Reading an antibody interface on an IS200-like transposase

The target is a bacterial transposase IS200-like domain-containing protein, possibly just one domain of it: MELDRNQHSVYLLNYHLVMVVKYRRKVINDEISEYLKHRFVVVGQSYGINLQEWNHDIDHVHVLFRATPHTEMAKFLNAYKSSSSRMVKKLFPEIKRQLWKSAFWTQSYCLISTGGAPLEVVKKYIESQGRK

The starting binder is an antibody Fv, numbered sequentially along each chain: VH: DVQLQESGPSLVKPSQTLSLTCSVTGDSDDDFLWSWIRKFPGNRLEYMGYVSFFGKTKYNPSLKSRISITRDTSKNQYYLDLNSVTTEDTATYYCANLGMEYWGQGTLVTVSA VL: DIVLTQSPATLSVTPGNSVSLSCRASQSVSDSLHWYQQKSHESPRLLIKAADDRESGIPSRFSGSGSGTDFTLSINSVETEDFGMYFCQQRYSSPYTFGGGTKLEIK

The predicted pose of the binder on its target:
Amino acid sequence: MELDRNQHSVYLLNYHLVMVVKYRRKVINDEISEYLKHRFVVVGQSYGINLQEWNHDIDHVHVLFRATPHTEMAKFLNAYKSSSSRMVKKLFPEIKRQLWKSAFWTQSYCLISTGGAPLEVVKKYIESQGRK
Amino acid sequence: DVQLQESGPSLVKPSQTLSLTCSVTGDSDDDFLWSWIRKFPGNRLEYMGYVSFFGKTKYNPSLKSRISITRDTSKNQYYLDLNSVTTEDTATYYCANLGMEYWGQGTLVTVSA
Amino acid sequence: DIVLTQSPATLSVTPGNSVSLSCRASQSVSDSLHWYQQKSHESPRLLIKAADDRESGIPSRFSGSGSGTDFTLSINSVETEDFGMYFCQQRYSSPYTFGGGTKLEIK
């Protein structure tokens, strides 16, 4: 497992991200998945995101990526979800009637560090940060 | 905006490989899938296949293992190779983006002895 | 393969009149049906995407309708620049397929 570095630090910040289509509408085909992946790379460039693995099913995507200590994770995810939702509807307008009120993604996502913390520990942390 | 231009030979002999290049200019942030389409004499259009920015391909099964679509992202060029051509492969060949709002001008390739 | 049947094969019309072109799919393509115009010595031009979504820069006299298997391209008040070939295409299932075309010609 290679570590990442910049001029002043060595780090390994691995994440597993799951994003689900609103109400699990079954809209993600291979071409839409390729576009969503492309958008992830393009948007991620300005946030220090390095895509590692990309997989999809008809109603969700699973992403493995690395970030940097400077990555503004919430800003990145908001920018990606906003951009990908807008552009996928523009490029694949045939899905509009399959979506609930033109919403592509759910408002939530699952983001887990994969470098050493068990999933349960990360879930508890996220839950403990909600509205406290 | 995106502009596409096909280039390659206009005459190919039977059994040879037809090789064409699609050169793409414009905003590269939207480059993700590029298609090849051909139009036969008699106005029949056939979708041949695509290649993605990441190298993923999907081909029309009617072309089986004769077709190969590749890319060179550093040159923003996309290539069509069609092996073992016959006179039935005589057509005008176009490249286009996925949504097909941008098409090249087309290049006529004649397959004859 | 999904077969798209376009009718009529040729449509003769006097400029100023309105026409409708039909595209019928052998099985449902949902809304993934697209319309193109091709004039002599030109590349195809996208007119309507996803059955009814007019592409930017396309005149409002062009409109599309339908879903599933039966689709229509309508041209209100045909102009002389509208004559040429019209094709439908499905991008619902691979391989993507085109219809055989309708030739719109001056009466």

The site is mostly helical. The heavy chain faces the target's acidic Asp30, Glu31 and Glu34, its Tyr35, His38 and Arg39, and the nonpolar Val41, Leu91 and Phe92. The light chain lies mainly against target Pro93, Glu94 and Arg97. Every structure and outcome here is computed, and none has been tested experimentally.

True or false: combining heavy-chain Lys56→Gly and Glu101→Met with light-chain Asp31→Gly and Ser32→Lys would outperform the starting design. False, it is predicted to bind far worse. Originally, Lys56 forms a salt bridge with target Asp30, light-chain Asp31 forms one with target Arg97, Ser32 rests against target Glu94, and Glu101 has no steady contact. The variant cannot be placed reliably on the target. Losing those charge pairs may matter, but no single mutation can be blamed.

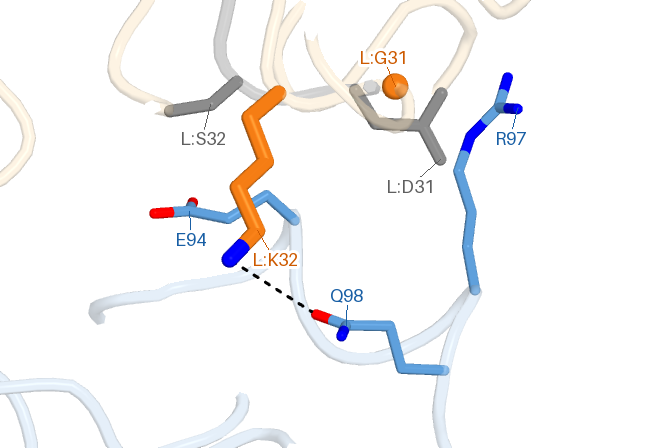
Light-chain Ser32→Lys and Asp31→Gly near target Glu94, Arg97 and Gln98, with old side chains gray, new ones orange and target residues blue. These views use one predicted model apiece and draw its polar contacts as dashes; the text counts only contacts that most of the models share.

Can light-chain Ser32→Arg alone be regarded as beneficial? No, it is predicted to be highly detrimental. Arginine keeps serine's contact with target Glu94 and adds a salt bridge to it, while heavy-chain Leu98 gains contact with target Glu31. These gains do not explain the loss. Both designs with a long, positive side chain here fare badly, so the position may prefer something small.

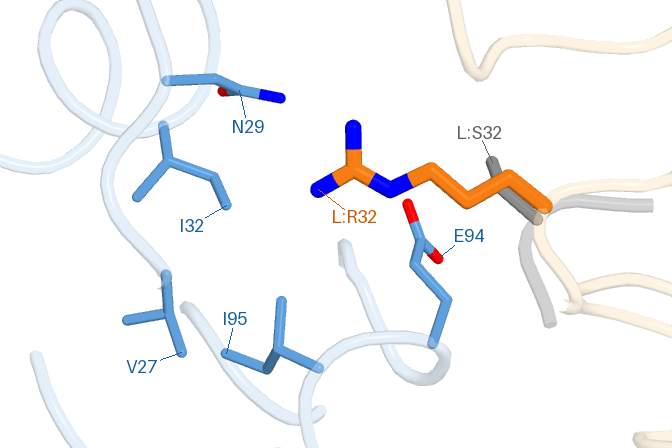
Light-chain Ser32→Arg with target Val27, Asn29, Ile32, Glu94 and Ile95.

Is the light-chain Asp52→Gly variant a stronger binder? No, it is predicted to bind about as well. Aspartate pairs with target Arg97, whereas glycine makes no steady contact. The salt bridge seems dispensable, perhaps because water solvates the separated charges nearly as well.

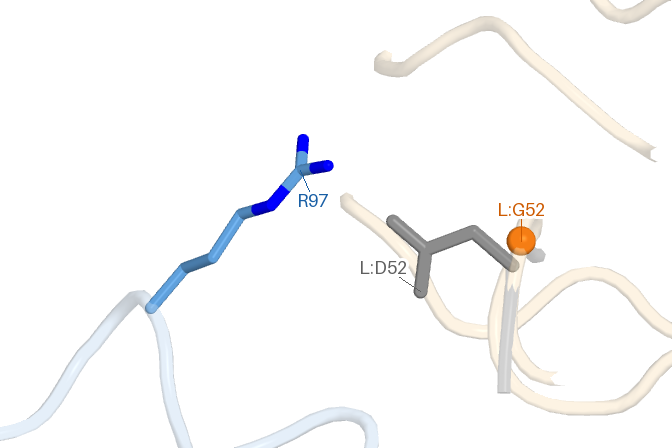
Light-chain Asp52→Gly with target Arg97.

True or false: heavy-chain Phe32→Tyr would improve binding. False, it is expected to underperform by a wide margin. Phenylalanine nestles among target Tyr35, His38, Leu91 and Phe92. Tyrosine hydrogen-bonds to target Glu34 and the backbone of Glu31 and Tyr35, but loses Leu91 and Phe92. Satisfying the hydroxyl probably draws the ring away from its hydrophobic partners.

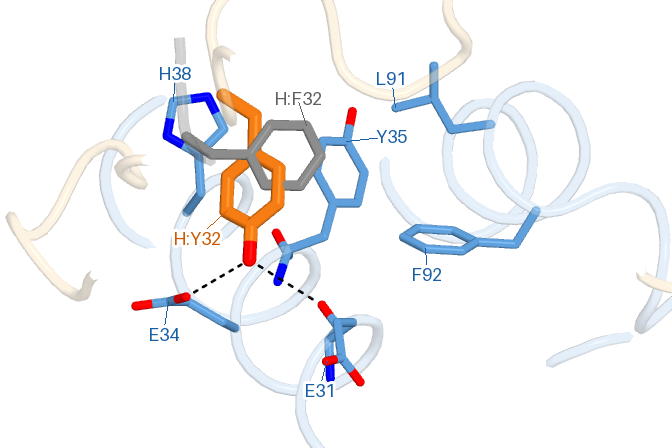
Heavy-chain Phe32→Tyr with target Glu31, Glu34, Tyr35, His38, Leu91 and Phe92.

Does light-chain Asp53→Tyr help engage the target? Yes, the prediction is that it does. Aspartate only grazes target Pro93, while tyrosine packs against it. An aromatic face suits proline's nonpolar ring better than a carboxylate does, which likely explains the gain. This becomes the working design.

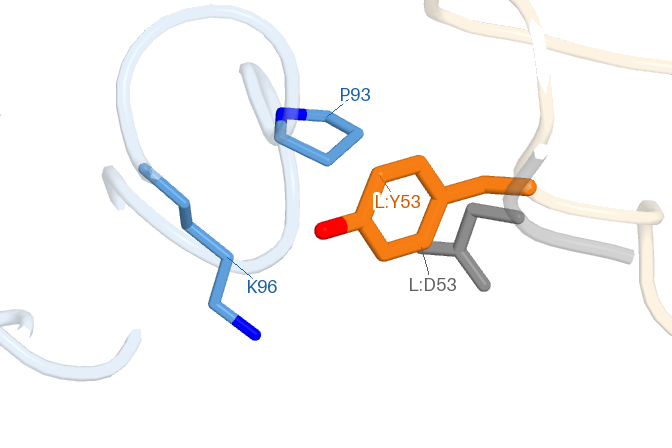
Light-chain Asp53→Tyr with target Pro93 and Lys96.

Does heavy-chain Phe54→Ile make a stronger binder? No, a far weaker one in the model. Phenylalanine lies across target Lys37, His38 and Val41, and with isoleucine no dependable binding arrangement emerges. Hydrophobicity alone seems insufficient: a shorter, branched side chain may not cover this helix surface as a flat ring does.

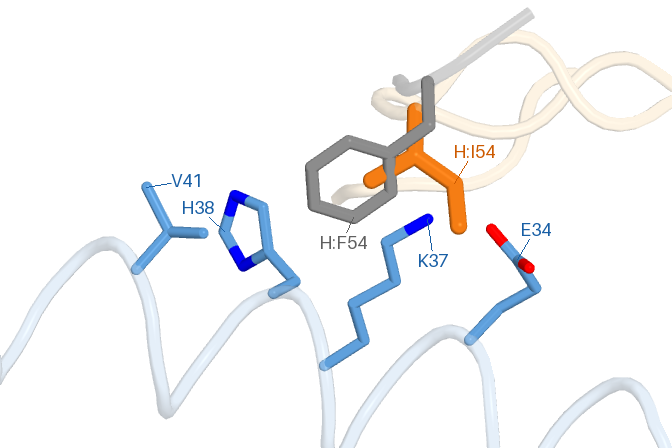
Heavy-chain Phe54→Ile laid onto the earlier design's pose, with target Glu34, Lys37, His38 and Val41.

True or false: heavy-chain Asp29→Glu would outperform the working design. False, the two are predicted to tie. Both side chains touch target Met87, so the extra methylene preserves the charge and finds no new partner.

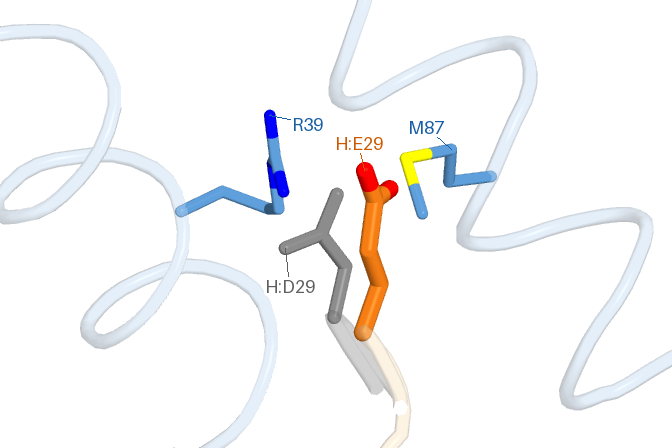
Heavy-chain Asp29→Glu with target Arg39 and Met87.

Can heavy-chain Gly99→Tyr be counted as beneficial? Yes, it improves predicted binding. Glycine has no steady contact, but tyrosine reaches target Phe92, which heavy-chain Leu98 relinquishes. Nearby, the heavy-chain Asp29 backbone hydrogen-bonds to target His38, and heavy-chain Asp30 engages target Tyr35 and Arg39. The ring plausibly fills empty space beside the hydrophobic patch. Tyr99 joins light-chain Tyr53 in the working design.

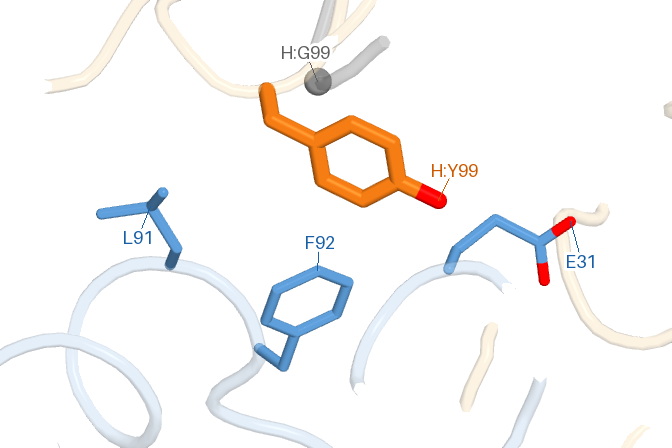
Heavy-chain Gly99→Tyr with target Glu31, Leu91 and Phe92.

Is the light-chain Asp52→Ser variant a tighter binder? No, its computed binding is about the same. The salt bridge to target Arg97 disappears, and light-chain Asp31 stops packing against that arginine. As with glycine, losing this charge appears to cost little.

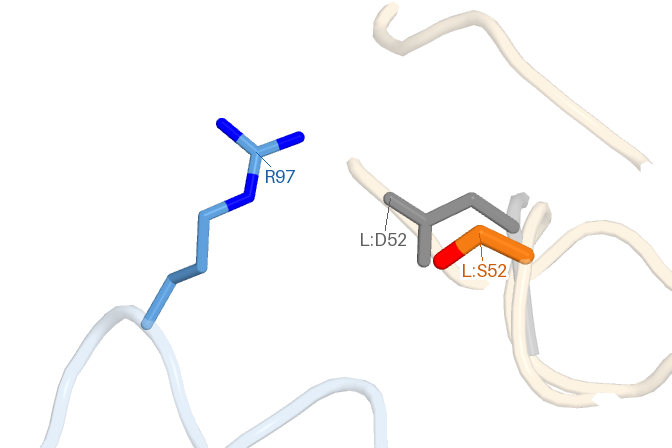
Light-chain Asp52→Ser with target Arg97.

True or false: light-chain Ala50→Leu would beat the working design. False, it is predicted to fall far short. Alanine sits against target Pro93 and Glu94, while leucine keeps only Pro93. Its light-chain neighbors suffer too: Asp31 loses target Glu94, Tyr53 loses target Lys96, and Lys49 loses its hydrogen bond to the target's Lys90 backbone. The larger side chain probably props the surfaces apart.

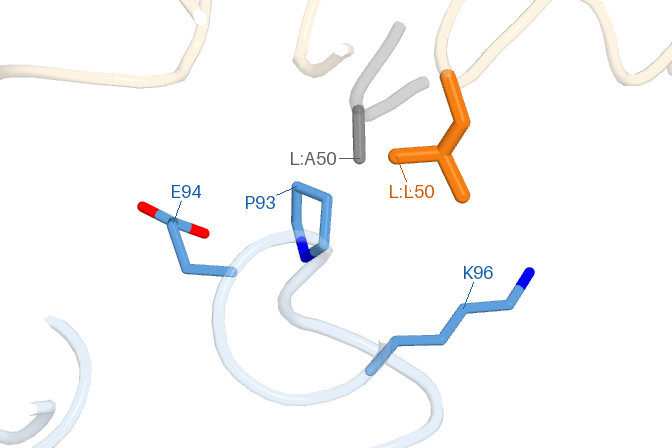
Light-chain Ala50→Leu with target Pro93, Glu94 and Lys96.

Is light-chain Asp31→Ser beneficial? No, it is predicted to be inconsequential. Aspartate contacts target Glu94 and forms a salt bridge with Arg97, whereas serine merely brushes both. Losing the attraction to arginine may be offset by removing a negative charge beside glutamate.

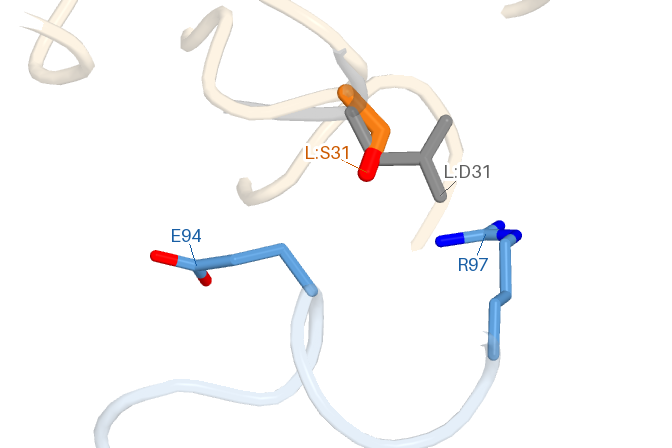
Light-chain Asp31→Ser with target Glu94 and Arg97.

Does light-chain Tyr96→His give a stronger binder? No, it is expected to bind about equally well. Tyrosine's hydrogen bond to target Glu31 gives way to simple packing, and light-chain Ser32 picks up contact with target Glu94. That hydrogen bond does not appear essential.

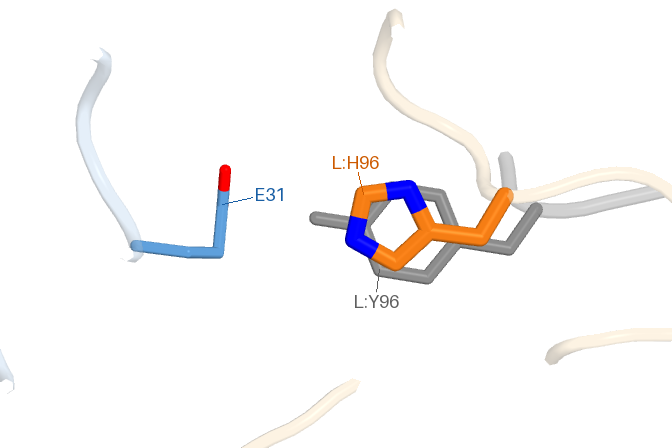
Light-chain Tyr96→His with target Glu31.

True or false: heavy-chain Asp30→Tyr would outperform the working design. False, the model puts them level. Aspartate hydrogen-bonds to target Tyr35 and pairs with Arg39, while tyrosine lies against Met87 and Leu91 instead. Heavy-chain Asp29 also loses its backbone bond to target His38, and light-chain Asp31 loses target Glu94. New hydrophobic packing seems to balance what is given up.

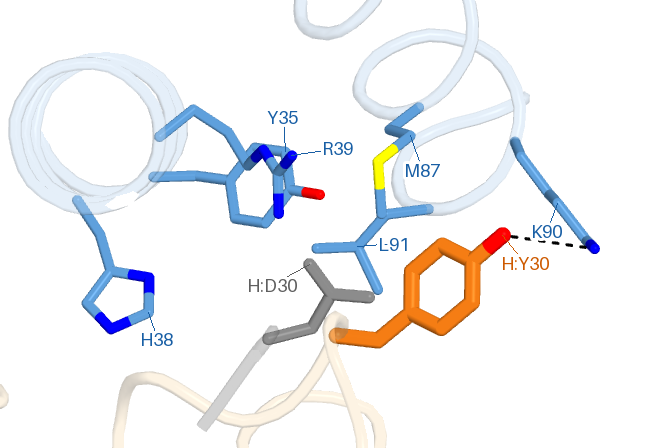
Heavy-chain Asp30→Tyr with target Tyr35, His38, Arg39, Met87, Lys90 and Leu91.

Can heavy-chain Phe32→Trp, Phe53→Tyr and Tyr99→Trp, together with light-chain Asp31→Ser, be regarded as beneficial? Yes, the combination is predicted to bind better. Trp32 retains target Glu34, Tyr35, His38 and Phe92 and adds Leu91, which phenylalanine no longer reaches in the working design. Trp99 keeps target Phe92 and adds Glu31, and heavy-chain Tyr53 stays on target His38. Light-chain Ser31 hydrogen-bonds to target Arg97 in place of the salt bridge.

Broader rings may fill the hydrophobic patch more completely, and Trp32 suggests that bulk was not tyrosine's problem there. Still, the credit belongs to the group, with only Ser31 tested alone, to no clear effect. All four mutations enter the working design.

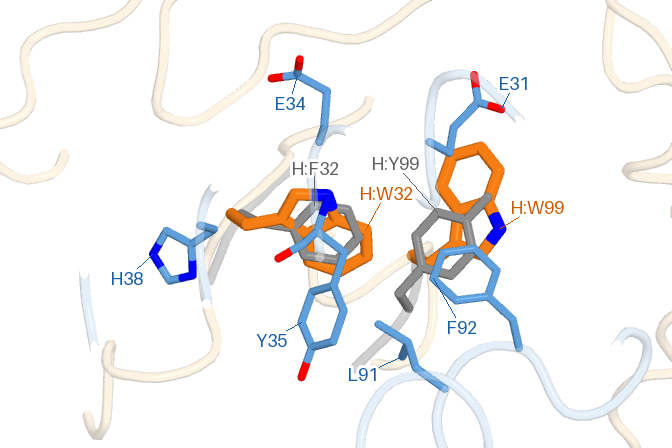
Heavy-chain Phe32→Trp and Tyr99→Trp with target Glu31, Glu34, Tyr35, His38, Leu91 and Phe92.

Do heavy-chain Asp31→Leu, Trp99→Tyr and Glu101→Gly, with light-chain Asp52→Ser, make a stronger binder? No, predicted binding is about unchanged. Tyr99 touches target Glu31 and Phe92 just as tryptophan does. Leu31 loses the backbone hydrogen bond to target His38, Gly101 gives up a faint contact with Leu91, and Ser52 only skims Arg97. Meanwhile, heavy-chain Lys56 and Met100 gain packing on target Asp30 and Leu91 respectively, and light-chain Ser32 hydrogen-bonds to target Glu94. These changes may cancel, and the working design stays.

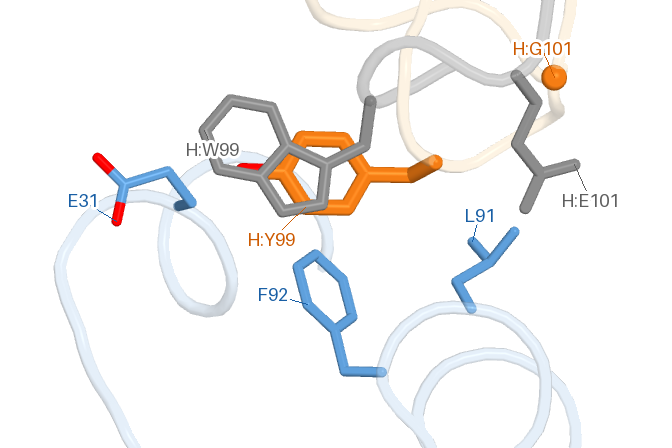
Heavy-chain Trp99→Tyr and Glu101→Gly with target Glu31, Leu91 and Phe92.

The best design overall carries heavy-chain Phe32→Trp, Phe53→Tyr and Gly99→Trp, plus light-chain Asp31→Ser and Asp53→Tyr. It has a confidently modelled interface and is predicted to bind far better than the start: VH: DVQLQESGPSLVKPSQTLSLTCSVTGDSDDDWLWSWIRKFPGNRLEYMGYVSYFGKTKYNPSLKSRISITRDTSKNQYYLDLNSVTTEDTATYYCANLWMEYWGQGTLVTVSA VL: DIVLTQSPATLSVTPGNSVSLSCRASQSVSSSLHWYQQKSHESPRLLIKAADYRESGIPSRFSGSGSGTDFTLSINSVETEDFGMYFCQQRYSSPYTFGGGTKLEIK

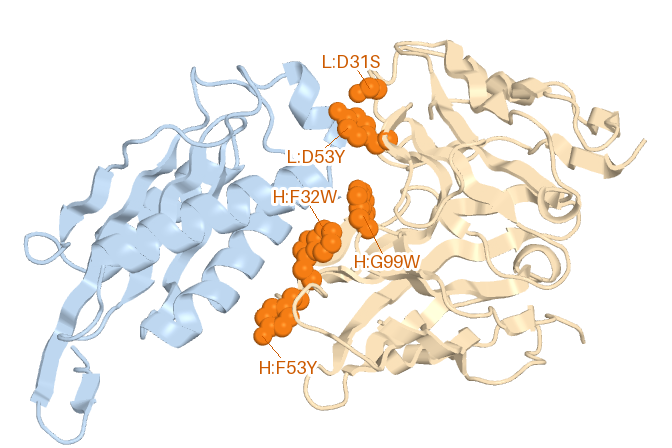
The whole final complex, with the target pale blue, the binder pale orange and side chains that differ from the start as orange spheres.

So what does this target want? The predictions favor well-placed aromatic rings: phenylalanine or tryptophan at heavy-chain 32 between target Tyr35, His38 and Phe92, tyrosine or tryptophan at heavy-chain 99 against Phe92, phenylalanine at heavy-chain 54 over Lys37, His38 and Val41, and tyrosine at light-chain 53 on Pro93. The best design also keeps heavy-chain Tyr50, Ser52, Lys56 and Lys58 as polar partners for target Asp30, Glu31 and Glu34, though none is tested alone.

The models favor small residues at light-chain 32 and 50, and tolerate substitutions at heavy-chain 29 and 30 and light-chain 31, 52 and 96. They argue against tyrosine at heavy-chain 32, isoleucine at heavy-chain 54, arginine at light-chain 32 and leucine at light-chain 50. An added salt bridge or hydrogen bond is no guarantee of better predicted binding here, especially if close nonpolar packing is given up for it.